Shaping a nanobody against the MCM-like protein MJ0961

The target is MJ0961, an MCM-like protein from the archaeon Methanocaldococcus jannaschii. The site consists of strands flanked by helices and loops, offering a mix of hydrophobic side chains, charges and exposed backbone.

The target sequence, possibly one domain of the protein: RNEELIETLNELGRKKNIIDILSNYLISQIKGYELVKKAIFLQQIKGAFKFLPDGTPLRRDSHILLITDPGIGKSTMLRRIARLFPQNAYASVTTATGGGLTAIVTREATEIGDGWVVKPGVFVRANEGTACIDELTVDKNVMKYILEAMESQTIHVNKGGINVKLPARCAVLAACNPKRGRFDRNLTVIEQIDIPAPLLSRFDLIFPLMDKPNRKSDEEIAEHILNTHIETATKDYKILGAIDIDGITVDEKLLKYYIIYARSCAYIEENQDLYLGEFDETKLIMPYLTDKAKKMIKKYYLEMRKLGEGDNPIPITARQLEAIIRIAEMHAKARLSDKVEDVDAEVAISIIDDCLKQVAYD

The starting nanobody: EVQLVESGGGVVQPGGSLRLSCAASGFTFSDYTLYWYRQAAGIERELIASIDTGGDTNYVDSVKGRFTISRDNSENTMYLQMNSLRAEDTGLYYCATDYWDFLTGSEYDYWGQGTLVTVSS

A model of the two together, with the target as the first chain:
């Protein structure tokens, strides 16, 4: 029954560390990287659905770029997110074309003869979801298709008498390796990013993930992998990969319900299929920014503007201010709150600050 | 300049097999959907097979199960493997491509000169 489900979801939302627990559960095949997992989890929640006074919708998706050494598990993270919802999609730039990312228009023989067929690309298939783009830097020509798709959020097809607009309003979770394939400890992170500035500026969060040798961490990773294989071989398929949170069994299905419930700002219509249901986002009551949260975000932004007056390779702009607000909204929604409070602002700031420290100053 | 050159046509008996090739140059082959058309005497060109950039194929009903389209992007070559040939498969076979650019909205159509396939008893 939906009533019991809602009661369970609300109980989960009241747990103080629920976001940390669920983000680790979401990407449970990989140990460590808790901040990255949190950012990716929040990305799935989405920011508040808002409009400017002229009716223009504000962007509520945050874009994440992972720059990793080989073997960290970036592809595992991306594929996991791609499978989370039907609206999520995956592509590797090594096998993708500009058309495969956007739209392919072909002639096909049909029952009535031949005709033009429009085949949606990854960005179109990921509309209202997340586009997971792997190996971003492998083909520089493909990068400009990605940039254009991210900027326009619409694929306009005008060929052979076809004139259609395909929506491509999606969050982007992208991954690549450093310029030379692996991070060089003698260079800063920013020196090793092989992405043009216009595309790089589209990502709200840039996470470098370095494979630093650590015997204890390696043992933990190996044990985690081995235990996963043992569990899948011996456990009842009904509860495979579930965790217990204070007597509540959380499995993949409940995780999906929690994310959908958080997206809807704790609103569920009476539908039989909660995770596949559509709802009118204009009817949702989005969390509002409290005075304390506003002051905290503004103070951080102004301080970072002063630091960026030098030779900061990634300038702090209004886009970063908007990104902090979106992440704070995601965090408030993820804990099922109708308010963006100072705790939400603090987390959003810490995520942005950590990314900036690692990319710009490390 | 864009060029599409068909080869492999010839005379074959009913039930026989033939493999057509289409060598392409002058464009980024992997970015294009590729087509085989055929034209029998007195009839308009008919689309018989397509293969898109992702390798997905489509066939007209009259050739399904008998013809196989494939592409080799490393050799810039498309193929049509024709098995169980019938007299009605006789005709001039063209490779073709078209292009639509999402960034500019430009479109282009390119055709080969054709290769003749004759199926005779």

Residues are numbered sequentially along each chain, without an antibody numbering scheme. All structures and binding outcomes here are computed, and none has been measured.

Suppose T53L and W100V are present. In the binder, T53 of CDR2 grazes target T97 and I104, while W100 of CDR3 lies against target V105, H156, V157 and K159. Would the nanobody be expected to become a poorer binder? Yes, it is predicted to be far poorer, and the starting design remains the running best. No reliable pose emerges. Valine probably cannot cover the surface that tryptophan does, though T53L may share the blame.

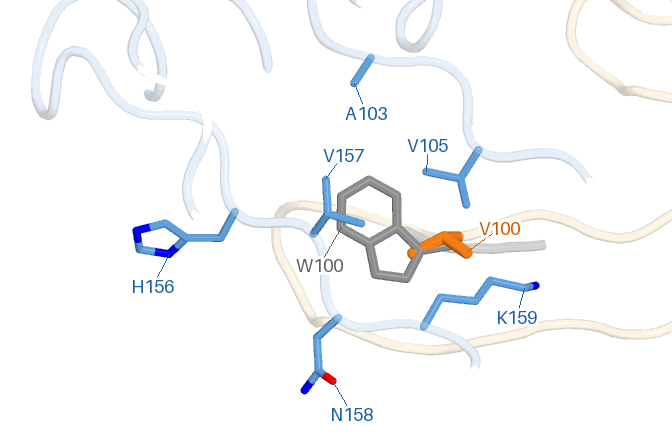
W100V with target V105, H156, V157 and K159, showing the old side chain in gray, the new one in orange and target residues in blue. Dashes in these pictures mark polar contacts in a single prediction; only those that persist from model to model count as bonds in the text.

Do T33I and W100Y impair modelled binding? T33, in CDR1, rests on target T106, and W100 covers the patch just described. No, together they improve predicted binding, and both are kept. I33 reaches target I104 as well as T106. Y100 hydrogen-bonds to the backbone of target N158 and leans on N158 and K159, while binder Y35 gains a hydrogen bond to target T106. Either the added hydrophobic contact or the new polar bonds could explain the gain.

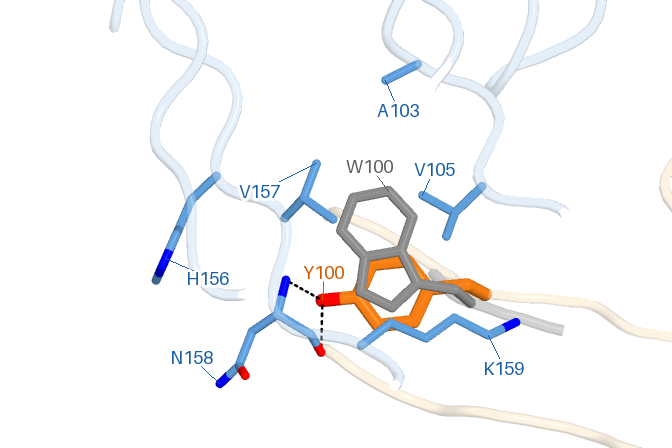
W100Y with target V105, V157, N158 and K159.

Would a variant with I33L, D98F and Y100R be predicted to bind better or worse than the running best? I33 touches target I104 and T106, Y100 holds target N158 and K159, and D98 in CDR3 meets target W116 and forms a salt bridge with K159. The computed outcome is far worse, with no trustworthy pose. Removing an acid and adding an arginine near the target's lysine plausibly turns attraction into repulsion, but the three effects cannot be separated.

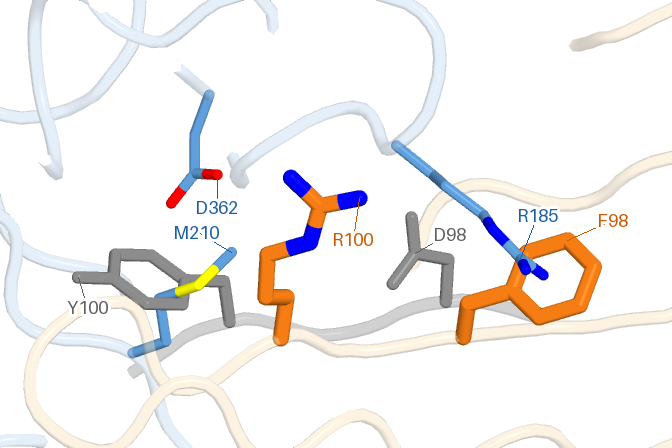
Y100R and D98F, with the old binder laid onto the new pose, beside target R185, M210 and D362.

Suppose the binder carries N58R, D101F, F102R and L103N. N58 in CDR2 touches target E108 and bonds to the A109 backbone. In CDR3, D101 hydrogen-bonds to target Y145, F102 touches target I155, and L103 lies along target K144, Y145 and E148. Would it be expected to be a poorer binder? Yes, a far poorer one in the prediction, and it cannot be placed with confidence. Changing the chemistry of so many contacting residues likely disrupts both packing and hydrogen bonding.

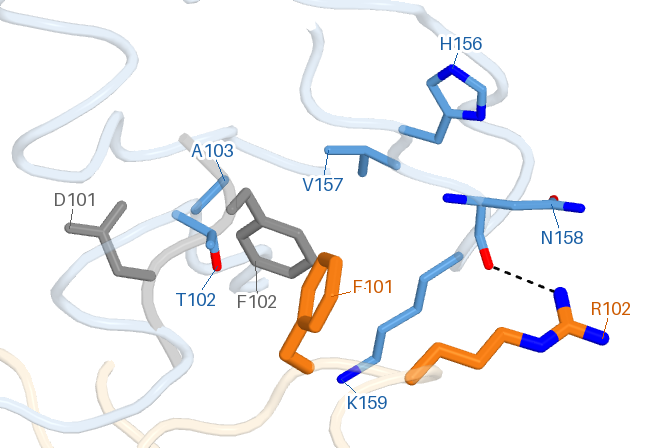
F102R and D101F, with the old binder laid onto the new pose, beside target T102, A103 and H156 to K159.

Do S30R, I33Q, G54Y, D61K and Y110H impair computed binding? S30 in CDR1 only brushes target T97, I33 sits on target I104 and T106, and the other three make no lasting contact. No, predicted binding improves, and all five carry forward. R30 forms a salt bridge with target D139 and bonds to the A96 backbone. Q33 keeps the isoleucine's contacts and adds a hydrogen bond to the target's V105 backbone. Y54 in CDR2 settles against target G100 and I104, bonding to the G100 backbone. K61 and H110 stay out of contact, so the gain probably comes from some combination of the other three.

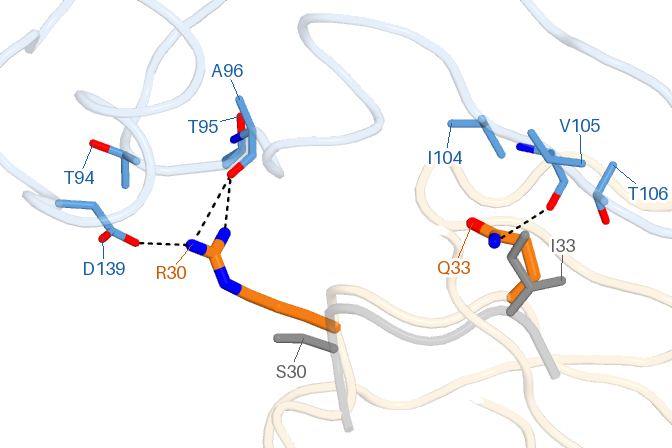
I33Q and S30R with target A96, I104, V105, T106 and D139.

Would the D31Y and D101W variant be expected to bind better or worse than the running best? D31 in CDR1 touches target T97, and D101 hydrogen-bonds to target Y145. It is computed to be far worse, without a dependable pose. Bulky rings may not fit where these small acids sit, although there are no modelled contacts to confirm this.

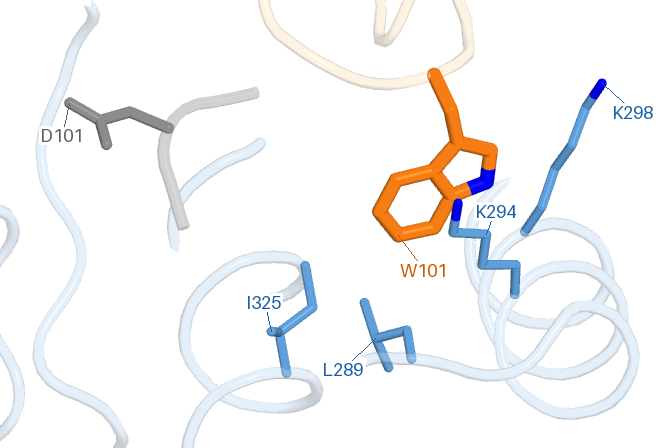
D101W, with the old binder laid onto the new pose, beside target L289, K294, K298 and I325.

Suppose Q33T, Y99H and F102W are made together. Q33 contacts target I104, T106 and the V105 backbone, Y99 in CDR3 hydrogen-bonds to target Y145, and F102 nestles among target T102, Y145, E148 and I155. Would this be a poorer binder as modelled? Yes, it is predicted to be poorer. T33 retains only target T106, and H99 merely skims target K159. W102 keeps the phenylalanine's neighbors and adds a hydrogen bond to target T102, so the losses at binder positions 33 and 99 look the likelier cause.

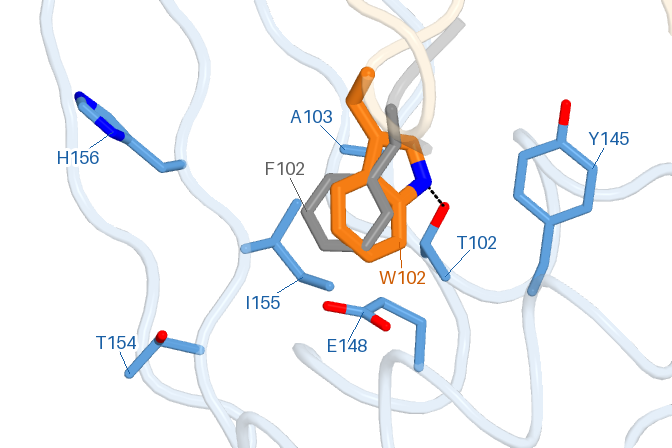
F102W with target T102, Y145, E148 and I155.

Do Y32H in CDR1 and D109E in CDR3 impair modelled binding? Neither original residue has a steady contact with the target. No, predicted binding stays about the same, and the running best is unchanged. H32 remains out of contact and E109 just reaches target R107, while gains and losses elsewhere appear to cancel.

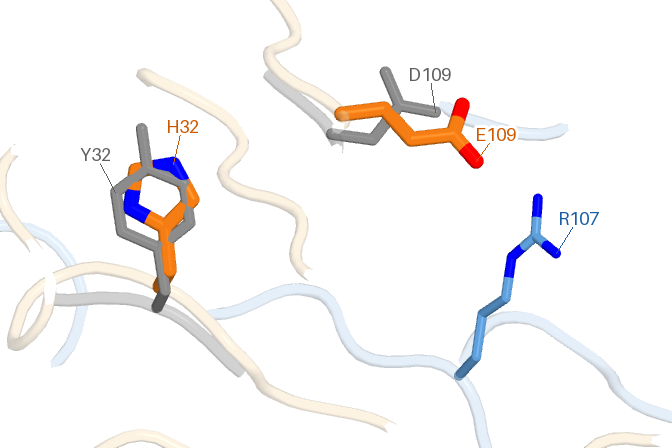
D109E and Y32H with target R107.

Would F102W with S106T be predicted to bind better or worse than the running best? F102 lies among target T102, Y145, E148 and I155, while binder S106 in CDR3 has no steady partner. It is computed to be slightly better, and both mutations are kept. W102 again preserves the packing and bonds to target T102, probably through the ring NH that phenylalanine lacks. Binder T106 makes no steady contact, which suggests that tryptophan is the contributor without proving it.

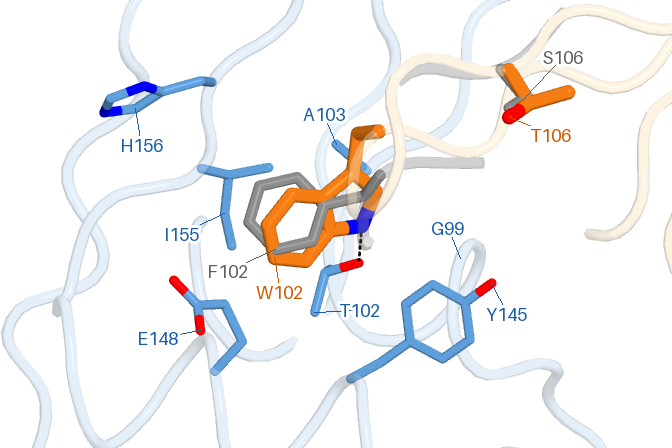
F102W and S106T with target T102, Y145, E148 and I155.

Suppose the binder takes Q33T, T97K and W102F. Q33 holds the target strand from I104 to T106, binder T97 in CDR3 has no steady target contact, and W102 has the packing and hydrogen bond just described. Would predicted binding be poorer? Yes, it is expected to be far poorer, and no convincing pose forms. Binder T33 and F102 both occur in the starting design, so suspicion falls on T97K, whose long, charged side chain may disturb the base of CDR3.

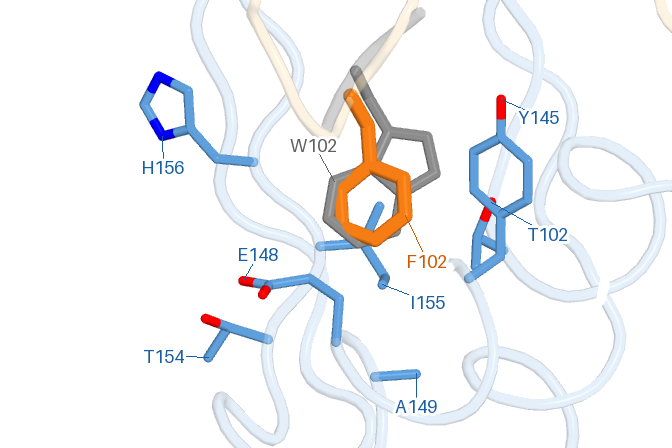
W102F with target T102, Y145, E148 and I155.

Do Q33T, Y99T and T106S impair computed binding? Q33 grips the same strand, Y99 bonds to target Y145, and binder T106 has no regular partner. Yes, predicted binding is impaired. T33 loses target I104 and the V105 backbone bond, and T99 gives up target Y145 for faint contact with V105 and W116. Both threonines seem too short to reach the old partners.

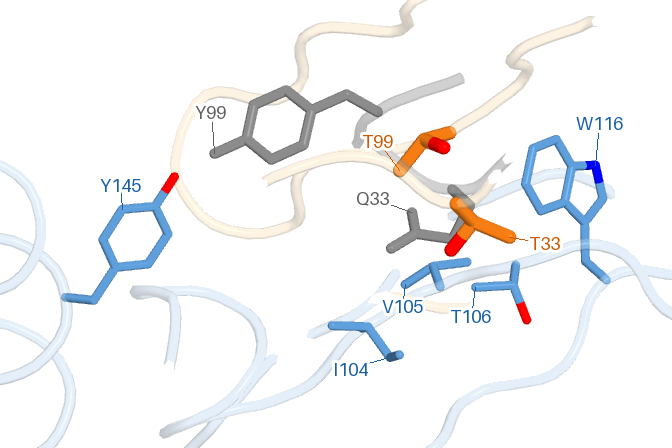
Q33T and Y99T with target I104, V105, T106, W116 and Y145.

Would a variant with just Q33T and T106S be expected to bind better or worse than the running best? Again Q33 spans target I104 to T106, and binder T106 is out of contact. The computed result is slightly worse. T33 touches only target T106, and binder Y35, S50 and D56 lose polar links to the target, so glutamine may help seat its neighbors. The milder decline suggests that Y99T carries its own cost in the previous trial.

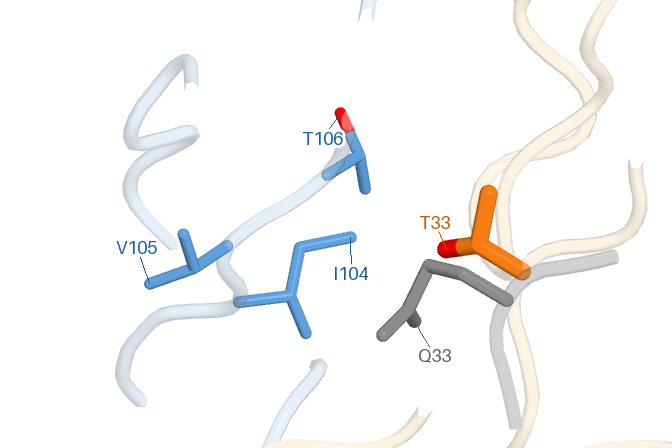
Q33T with target I104, V105 and T106.

Suppose Y99H accompanies T106S instead, replacing the tyrosine that bonds to target Y145 and the same noncontacting threonine. Would this be expected to be a poorer binder? No, it is predicted to be about as good, and the running best stands. Neither new residue has a steady contact, so the Y99 hydrogen bond looks dispensable, at least when a ring remains there. This also points to Q33T, rather than T106S, as the cause of the preceding slight loss.

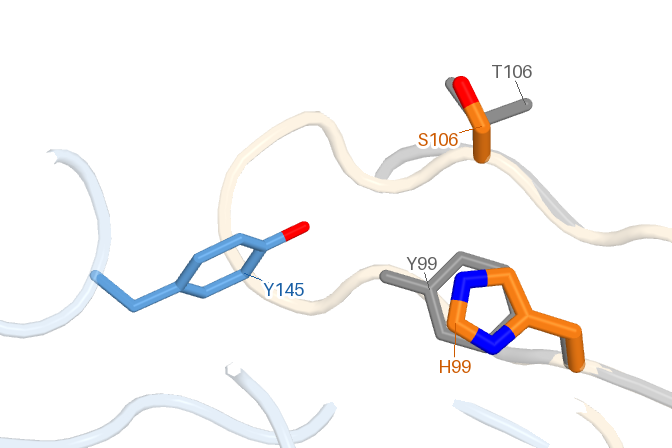
Y99H and T106S with target Y145.

Does Y100H impair modelled binding? Y100 now lies across target V105, V157, N158 and K159 and hydrogen-bonds to the N158 backbone. Yes, predicted binding is impaired, and here a single mutation is responsible. H100 touches only target K159. Its smaller ring probably can neither span the hydrophobic patch nor reach the backbone.

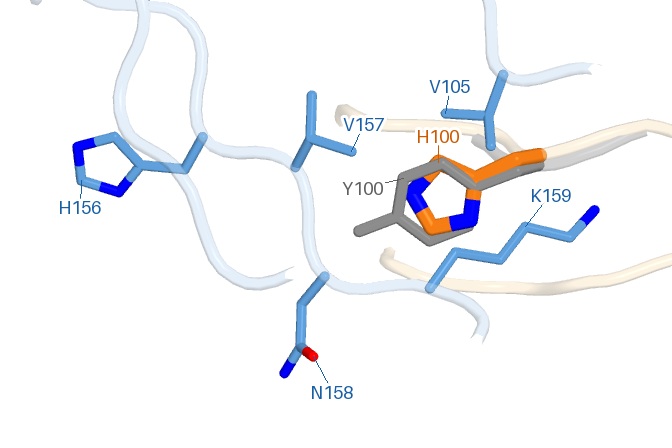
Y100H with target V105, V157, N158 and K159.

The best design overall carries S30R, T33Q, G54Y, D61K, W100Y, F102W, S106T and Y110H relative to the start. It is predicted to bind far better than the starting nanobody, with moderate confidence in the modelled interface.

Its sequence: EVQLVESGGGVVQPGGSLRLSCAASGFTFRDYQLYWYRQAAGIERELIASIDTYGDTNYVKSVKGRFTISRDNSENTMYLQMNSLRAEDTGLYYCATDYYDWLTGTEYDHWGQGTLVTVSS

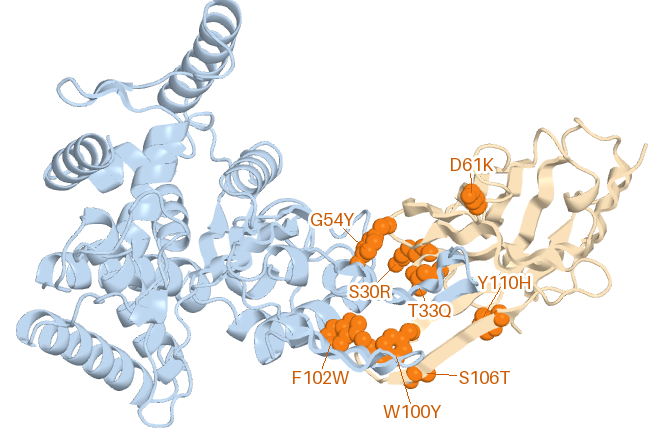
The whole final complex, with the target in pale blue, the binder in pale orange and side chains that differ from the start as orange spheres.

For this target, the predictions favor large aromatics in CDR3: tyrosine at binder position 100, over target V105 and V157 to K159, and tryptophan or phenylalanine at 102, between target T102, Y145 and I155, with a possible edge for tryptophan. They also favor side chains that pack while bonding to exposed backbone, as binder Q33 and Y54 do, although Y54 is never tested alone. Around these, binder R30 pairs with target D139, binder D52 and D56 with target K119, and binder E107 with target K159.

The predictions argue against going smaller than tyrosine at binder position 100 and against threonine at 33 or 99. More tentatively, because these mutations come in groups, they disfavor bulky rings in place of binder D31, D98 or D101, and positive charges at binder positions 97, 100 or 102.